# Which substitutions suit glutaredoxin?

The target is a eukaryotic glutaredoxin: MALAKAKEIVASNPIVVFNKSYCPYCVAVKELLRKLGATYKVIELNTESDGSEIQASLKEWTGQHIVPNVFIGGKHIGGCDDN

The starting binder, and the first template: NRLSRAEALALIERLRNFMILMRRIGRAVVERFRRQTGDKAAVERLRRLAEKVVGEINGRMERRIEDVKRRMN

Predicted structure:
């Protein structure tokens, strides 16, 4: 269910950031998007009840455990967390 | 404030990968906007803004990389 949920979120929104609220890299990504006037959806994995399941599904889907994990126009742009 | 060499090199690599990600995000936002509009001047204004903002953020990351190098054993 978590993979299908992640795919629907990505398909339904122009820009999606899968995030953890205390990550300084995630803060910088949000700063960039805000300053460019972009509309984006943030999923805070550390506060979602199914956040760890969603993150595991993203790793299976994208090949890496990544936070922040950014999708633009449904395309995986990437992330920078290698844990 | 000393870091082992291995810890310092790993942090530098993460910071460099983040800087690459920021450039990719900026370009992707601009490209999406370009596909949605015929206003080439507006696209170029957004491209310049994206380059400026990415440069500012990545400039902070470059300073962090240099600080990590100074603290490496």
């Amino acid at each position: 269910m978590a993979l299908a949920k992640a795919k629907e979120i990505v398909a339904s929104n122009p820009i999606v950031v899968f995030n953890k609220s205390y990550c300084p890299y995630c803060v910088a990504v949000k700063e960039l998007l805000r300053k460019l006037g972009a509309t984006y959806k943030v999923i805070e994995l550390n506060t979602e009840s199914d956040g760890s399941e969603i993150q595991a599904s993203l790793k299976e889907w994208t090949g890496q455990h990544i936070v922040p994990n950014v999708f633009i126009g449904g395309k995986h742009i990437g992330g920078c967390d290698d844990n | 404030n000393r870091l082992s060499r291995a810890e310092a090199l790993a942090l530098i690599e993460r910071l460099r990968n983040f800087m690459i990600l920021m450039r990719r995000i900026g370009r992707a936002v601009v490209e999406r906007f370009r596909r949605q509009t015929g206003d080439k001047a507006a696209v170029e204004r957004l491209r310049r803004l994206a380059e400026k903002v990415v440069g500012e953020i990545n400039g902070r990351m470059e300073r962090r990389i240099e600080d990590v190098k100074r603290r490496m054993n």

Structures and outcomes alike are computed, not measured: the effect of each substitution on binding was predicted by scoring interfaces that a model had generated.

## 1. Leu21 to His and Ile25 to Thr

What happens when helix 1 of the binder takes Leu21 to His and Ile25 to Thr together?

The candidate is a better predicted binder than the template, and becomes the new one. Leu21 sat on the target's Ile77, Gly78 and Gly79; His21 rests on Val70 and Ile77. Ile25 covered Val29, Leu32 and Val70, while the smaller Thr25 keeps only Leu32. Nearby, binder Arg24 gains a hydrogen bond to the backbone of Gly79. The contacts don't show which substitution helps, or whether both do.

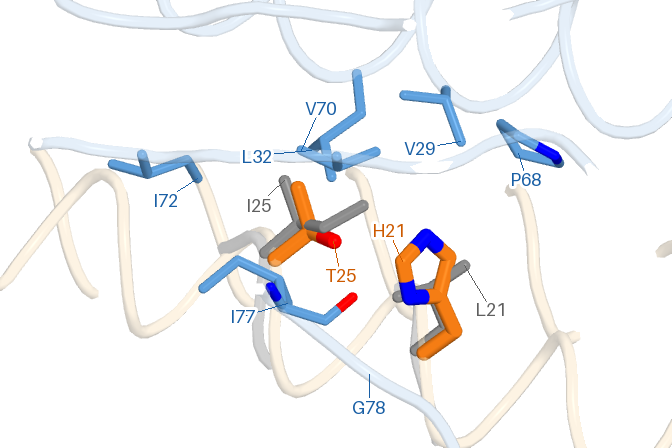
Leu21 to His and Ile25 to Thr, with the old side chains in gray, the new ones in orange and target residues including Val70, Ile77 and Gly78 in blue. Each close-up shows one of several predicted models, with close polar atoms joined by dashes; the text counts only contacts that most of the models share.

## 2. Arg32 to Leu

Further along helix 1, Arg32 lies against the target's Pro14, Ile72 and Gly73. How does Arg32 to Leu fare?

This candidate, too, is a better predicted binder, and it replaces the template. Leu32 stays on Pro14 and Ile72 and adds Ile15, though it gives up Gly73. The likely reason is polarity: an uncharged, greasy side chain suits this mostly nonpolar patch better than a charged one.

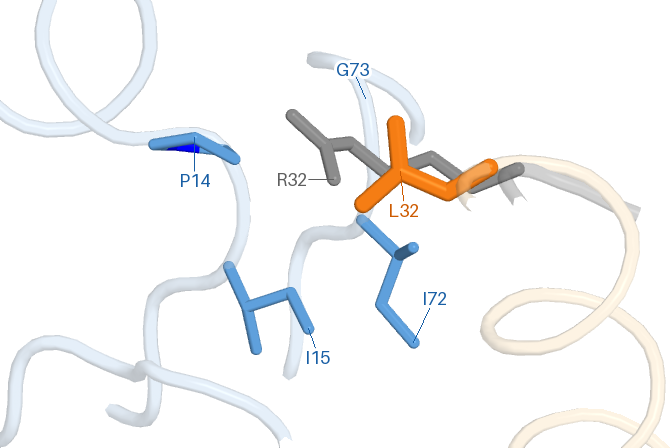
Arg32 to Leu beside the target's Pro14, Ile15, Ile72 and Gly73.

## 3. Phe18 to Glu

Phe18, on helix 1, packs against the target's Tyr25, Ala28 and Val29. What does Phe18 to Glu do?

It makes a much poorer predicted binder, so the template stays. The model can't place the changed complex with confidence, which leaves no contacts to read for Glu18. One plausible cause is the swap of a large aromatic side chain for a charged one where Phe18 had nonpolar neighbors.

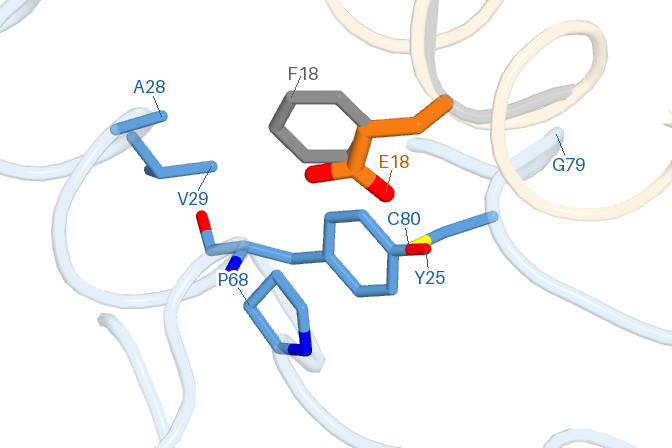
Phe18 to Glu, with the variant laid onto the earlier design's pose, near the target's Tyr25, Ala28 and Val29.

## 4. Arg64 to Met

Does Arg64 to Met, near the end of helix 2, matter to the interface?

The candidate is neither a better nor a poorer predicted binder, and the template is kept. Arg64 has no lasting contact with the target, and neither does Met64. Binder Met22 picks up target Ala28, but that brings no visible benefit. A position that doesn't touch the target probably has little to offer.

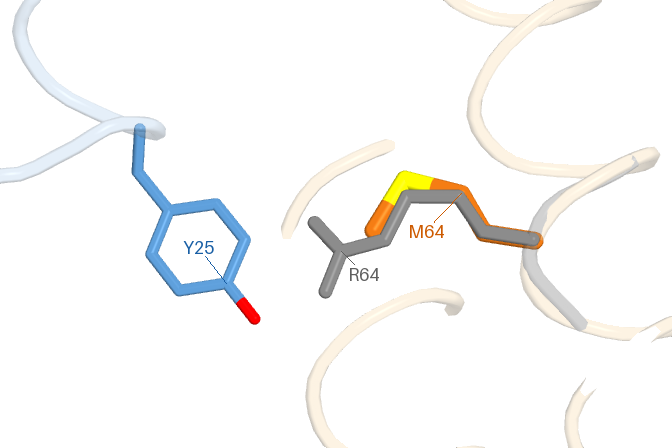
Arg64 to Met, drawn with the target's Tyr25.

## 5. Phe18 to Glu and Leu32 to Arg

What if Phe18 to Glu is combined with Leu32 to Arg, both on helix 1?

The pair gives a much poorer predicted binder, and the template holds. The binder settles in a different pose, where Glu18 has no steady contact. Arg32 leaves Pro14, Ile15 and Ile72 for a salt bridge with target Glu31, but it also lies close to Lys35, which carries the same charge. That repulsion may contribute, though the two substitutions can't be separated.

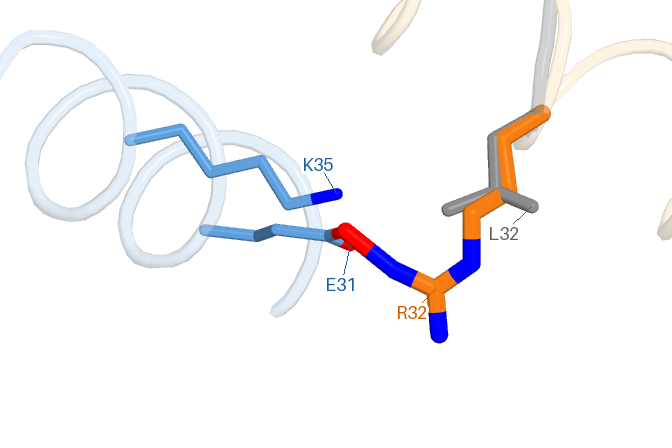
Leu32 to Arg near the target's Glu31 and Lys35, with the old binder laid onto the new pose.

## 6. Val29 to Leu and Arg60 to His

Val29 on helix 1 touches the target's Leu36, and Arg60 on helix 2 forms a salt bridge with Glu31. How do Val29 to Leu and Arg60 to His work together?

As a pair they make a poorer predicted binder, and the template remains. Leu29 reaches more of the target: Ile15, Leu32, Leu33, Leu36 and Ile72. His60, however, has no steady contact. Losing the salt bridge may outweigh the added packing, but neither substitution was tried alone.

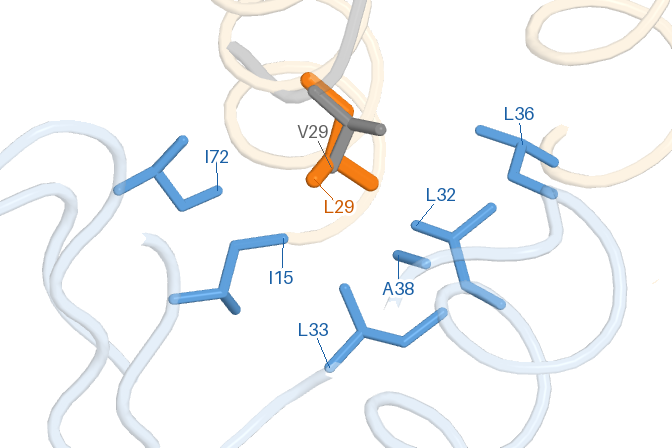
Val29 to Leu among the target's Ile15, Leu32, Leu33, Leu36 and Ile72.

## 7. Ala50 to Asp

On helix 2, Ala50 rests against the target's Leu36. Can Ala50 to Asp take its place?

The result is a poorer predicted binder, and the template doesn't change. Asp50 still touches Leu36, so the contact itself survives. Its character is different: a negative charge now faces a nonpolar side chain, which is a likely cost. Binder His21 also loses target Cys80.

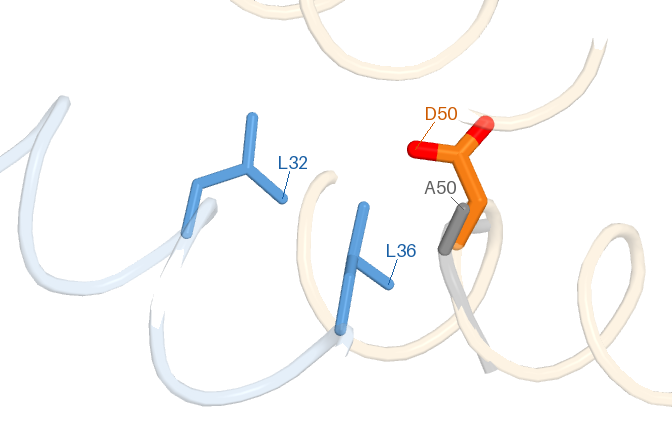
Ala50 to Asp beside the target's Leu32 and Leu36.

## 8. Phe18 to Tyr and Met22 to Leu

How does the template respond to Phe18 to Tyr and Met22 to Leu, one helical turn apart?

It comes out level, with the candidate about as good a predicted binder as before, and the template is retained. Tyr18 keeps target Tyr25 and gains Cys80, but leaves Ala28 and Val29. Leu22 holds Val29 and Leu32 and adds Tyr25. The backbones of both residues now hydrogen-bond to Tyr25. Similar side chains seem to fill these places about equally well.

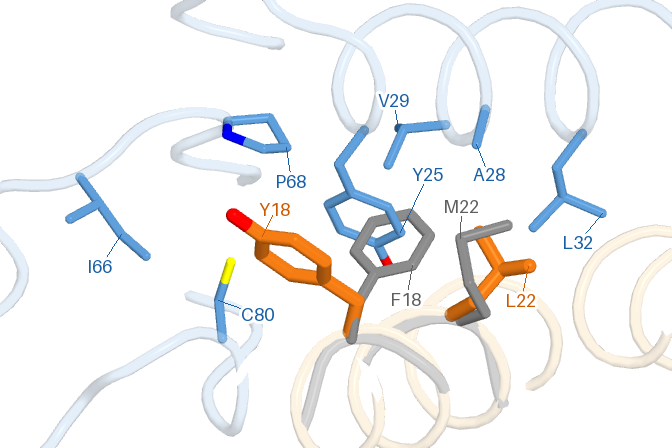
Phe18 to Tyr and Met22 to Leu near the target's Tyr25, Ala28, Val29, Leu32 and Cys80.

## 9. Phe18 to Met and Arg24 to Ser

Arg24's side chain hydrogen-bonds to the backbone of target Gly78. What follows from Phe18 to Met with Arg24 to Ser?

The candidate is a poorer predicted binder, leaving the template in place. Met18 keeps Tyr25 but loses Ala28 and Val29. Ser24 makes only slight contact with Ile77, and the hydrogen bond is gone. Serine is much shorter than arginine, which may explain part of the loss, but the share of each substitution is unknown.

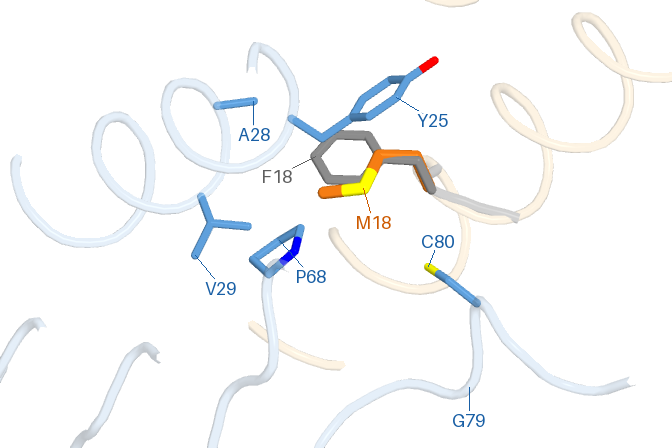
Phe18 to Met near the target's Tyr25, Ala28 and Val29.

## 10. Leu32 to Lys, Val53 to Ile and Arg64 to Glu

What do Leu32 to Lys, Val53 to Ile and Arg64 to Glu do as a set?

They give a much poorer predicted binder, and the template stands. The pose shifts. Lys32 abandons the nonpolar patch for a salt bridge with target Glu31, while Ile53, on helix 2, trades Lys35 for Val70 and Ile72 and keeps Leu32. Glu64 touches nothing steadily. Putting a charge at position 32 is a plausible culprit, as it was with arginine, but the set doesn't isolate it.

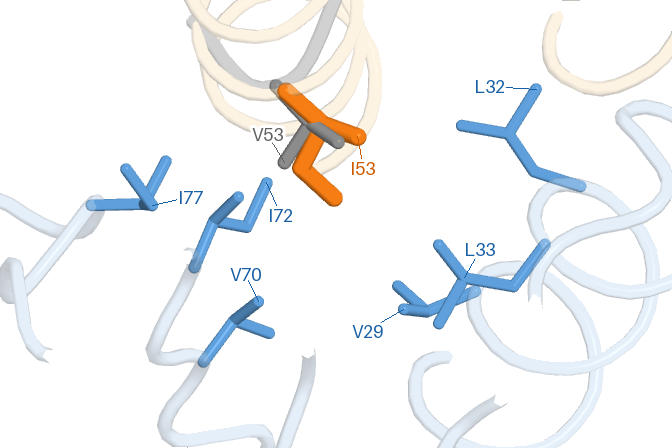
Val53 to Ile near the target's Leu32, Val70 and Ile72, with the old binder laid onto the new pose.

## 11. Arg24 to Leu, Ala50 to Leu and Arg60 to Leu

Could leucine serve at three places at once, through Arg24 to Leu, Ala50 to Leu and Arg60 to Leu?

The candidate is a much poorer predicted binder, and the template is unchanged. No reliable pose emerges, so the new contacts can't be described. Two of the replaced residues were polar partners: Arg24 to the backbone of target Gly78, and Arg60 to Glu31. Leucine can't make either bond, which may matter here.

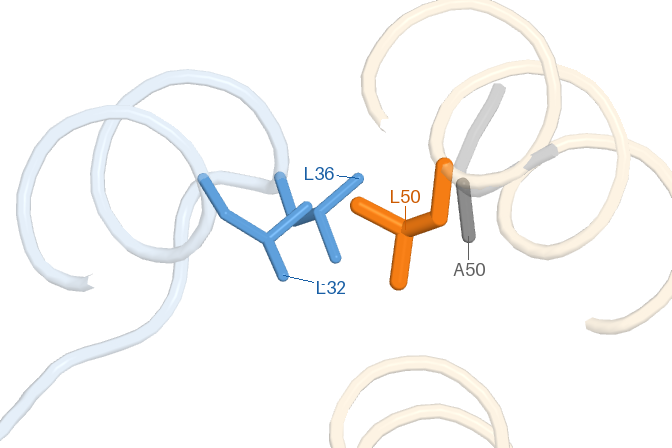
Ala50 to Leu by the target's Leu32 and Leu36, with the variant laid onto the earlier design's pose.

## 12. Ala28 to Asp and Glu56 to Arg

Ala28 lies on helix 1 against the target's Ile72 and Ile77, and Glu56 on helix 2 just reaches Lys35. What do Ala28 to Asp and Glu56 to Arg bring?

Together they yield a much poorer predicted binder, so the template is kept. Asp28 remains on both isoleucines, and Arg56 sits near Lys35. Charge may be the problem at both sites: a negative one against nonpolar side chains, and a positive one near another positive. Neither effect is isolated.

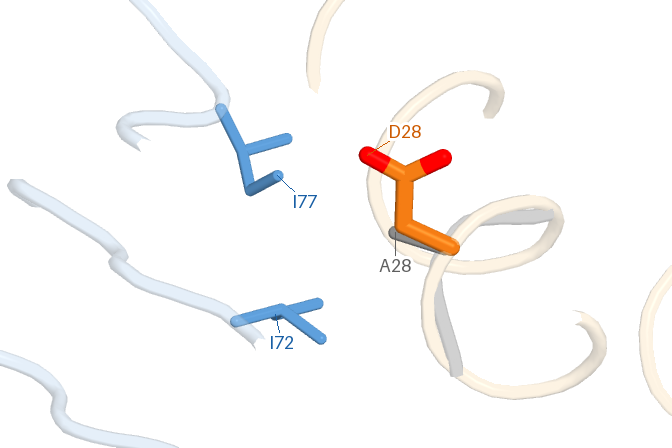
Ala28 to Asp beside the target's Ile72 and Ile77.

## 13. Arg24 to Ser, Leu46 to Ile and Arg60 to Gln

How does the interface take Arg24 to Ser, Leu46 to Ile and Arg60 to Gln?

This is a much poorer predicted binder, and the template carries on. Ser24 has only a faint contact with target Ile77, Ile46 scarcely meets Leu36, and Gln60 has no steady partner. Both arginines' polar bonds to the target are lost, a likely but unseparated part of the decline.

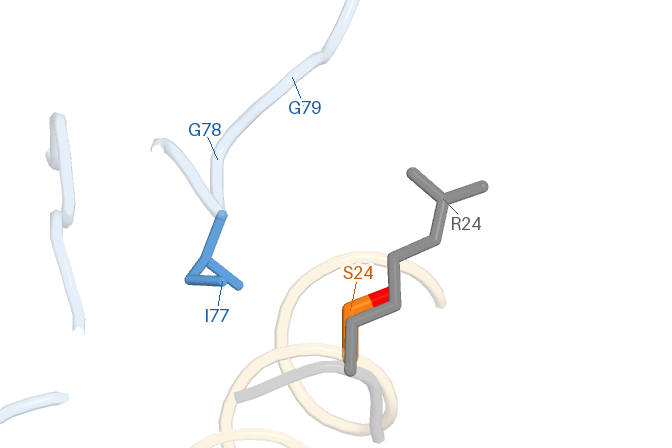
Arg24 to Ser near the target's Ile77, Gly78 and Gly79.

## 14. Phe18 to Glu, Thr25 to Ile and Ala50 to Arg

Phe18 to Glu returns, now with Thr25 to Ile and Ala50 to Arg. How does this trio compare?

The candidate is a better predicted binder, and it becomes the template. Glu18 packs on target Tyr25, and its backbone hydrogen-bonds there. Ile25, restored from the start, covers Val29, Leu32 and Val70 again. Arg50 only grazes Leu36. His21 now packs on Tyr25 and hydrogen-bonds to it. Ile25's larger nonpolar surface probably helps, but the trio shares the credit. The contacts don't settle why Glu18 is tolerated here and not earlier.

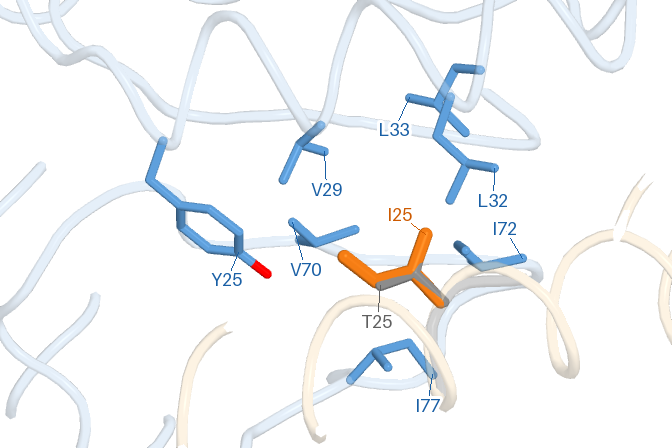
Thr25 to Ile near the target's Val29, Leu32 and Val70.

## 15. Gly26 to Glu

Gly26, on helix 1, just reaches the target's Leu32. What is the effect of Gly26 to Glu?

It leads to a much poorer predicted binder, and the template is kept. Glu26 packs on Leu32, so there is more contact than before, not less. A bulkier, charged side chain against a nonpolar one is the probable drawback. Binder Met61 also loses target Tyr25.

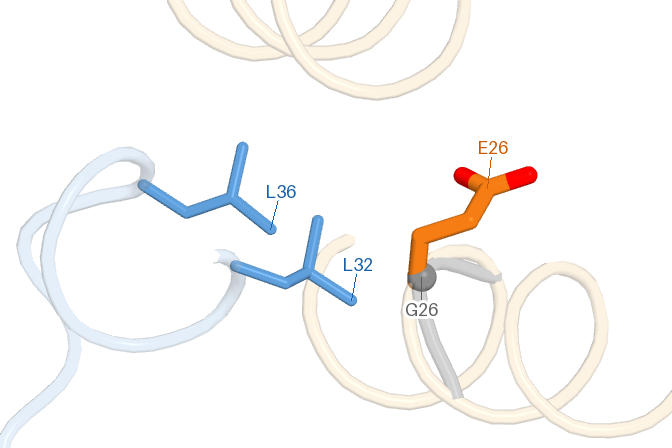
Gly26 to Glu beside the target's Leu32 and Leu36.

## 16. Glu18 to Asp

Does one carbon's difference in length count in Glu18 to Asp?

Hardly: the candidate matches the template as a predicted binder, and the template stays. Asp18 keeps both the packing on target Tyr25 and the backbone hydrogen bond to it. The two side chains share a negative charge, which fits their similar showing.

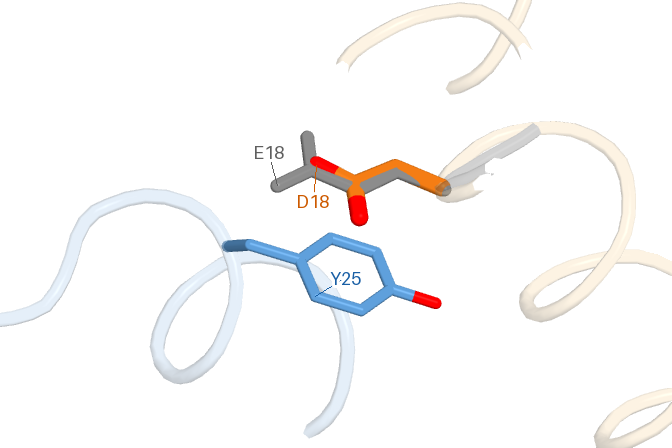
Glu18 to Asp beside the target's Tyr25.

## 17. His21 to Leu

His21 packs on the target's Tyr25, Ile77, Gly78 and Gly79, and hydrogen-bonds to Tyr25 and to the backbone of Ile77. What does His21 to Leu, a return to the starting residue, change?

It gives a poorer predicted binder, and the template persists. Leu21 keeps only Ile77 and Gly78. Leucine's side chain can't hydrogen-bond, a likely reason for the drop. The backbone bonds from Glu18 and Met22 to Tyr25 disappear as well.

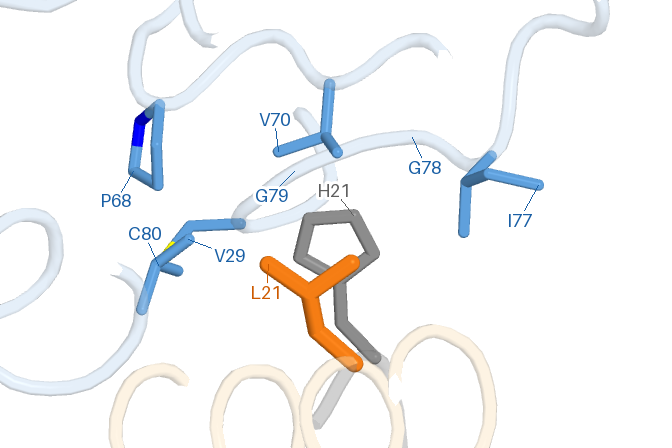
His21 to Leu near the target's Ile77, Gly78 and Gly79.

## 18. Met22 to Leu

Met22 packs on the target's Tyr25, Ala28, Val29 and Leu32. Does Met22 to Leu alter the prediction?

No real difference appears: the candidate is about as good a predicted binder, and the template remains. Leu22 gives up Ala28 but keeps the other three, along with the backbone hydrogen bond to Tyr25. Both side chains are nonpolar and similar in size, so they seem interchangeable.

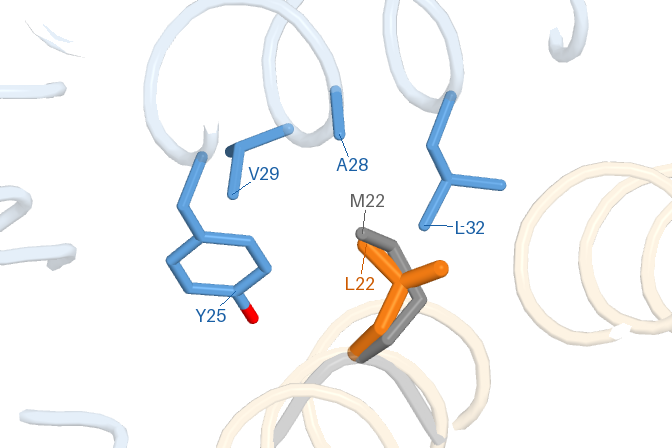
Met22 to Leu near the target's Tyr25, Ala28, Val29 and Leu32.

## 19. Val29 to Asp, Leu32 to Ile and Leu49 to Pro

What becomes of the template with Val29 to Asp, Leu32 to Ile and Leu49 to Pro?

The candidate is a much poorer predicted binder, and the template is not replaced. No dependable pose results, so the new contacts are unknown. Val29 and Leu49 had both packed on target Leu36. Proline tends to break helices, and Leu49 lies within helix 2, so that may be one cause among the three.

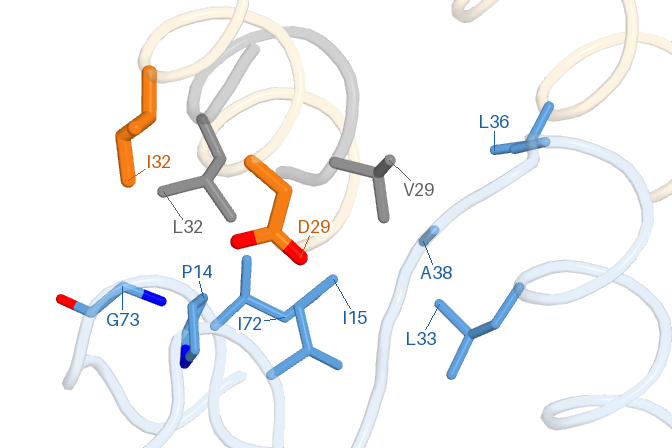
Val29 to Asp and Leu32 to Ile near the target's Ile15, Leu36 and Ile72, with the variant laid onto the earlier design's pose.

## Which design is best overall, and what does this target want?

The best design is the candidate from trial 14, a far better predicted binder than the start. It differs by Phe18 to Glu, Leu21 to His, Arg32 to Leu and Ala50 to Arg: NRLSRAEALALIERLRNEMIHMRRIGRAVVELFRRQTGDKAAVERLRRLREKVVGEINGRMERRIEDVKRRMN

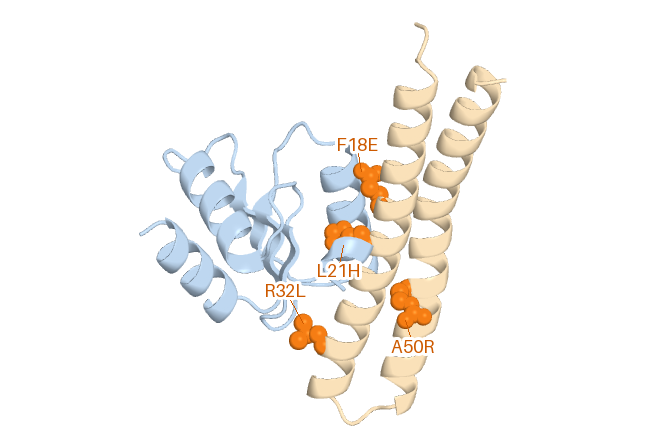
The whole final complex, with the target in pale blue, the binder in pale orange and the side chains that differ from the start as orange spheres.

The predictions favor a nonpolar core on helix 1. Position 32 wants leucine against Pro14, Ile15 and Ile72; arginine does worse there, and lysine fares badly in company. Position 22 takes methionine or leucine equally. Isoleucine at 25 covers Val29, Leu32 and Val70, though its benefit was never isolated. Small residues look best at 26 and 28, where acidic replacements accompany large losses; only the one at 26 was tested alone.

Polar side chains earn their place around this core. Histidine at 21 serves Tyr25 and Ile77 better than leucine in the final design. Arg24, bonded to the backbone of Gly78 and Gly79, and Arg60, paired with Glu31, look worth keeping: every candidate that loses either is predicted to be poorer, though always with other substitutions present. Position 18 depends on its surroundings, since glutamate fails alone in the earlier template yet belongs to the best design, where aspartate does equally well.

On helix 2, leucines at 46 and 49 and valine at 53 cover Leu36, Leu32 and Lys35. What the predictions advise against is an acidic residue facing Leu36 from position 50, or a positive charge brought near Lys35. More contact is no guarantee either, as Gly26 to Glu shows: the kind of side chain matters as much as its reach.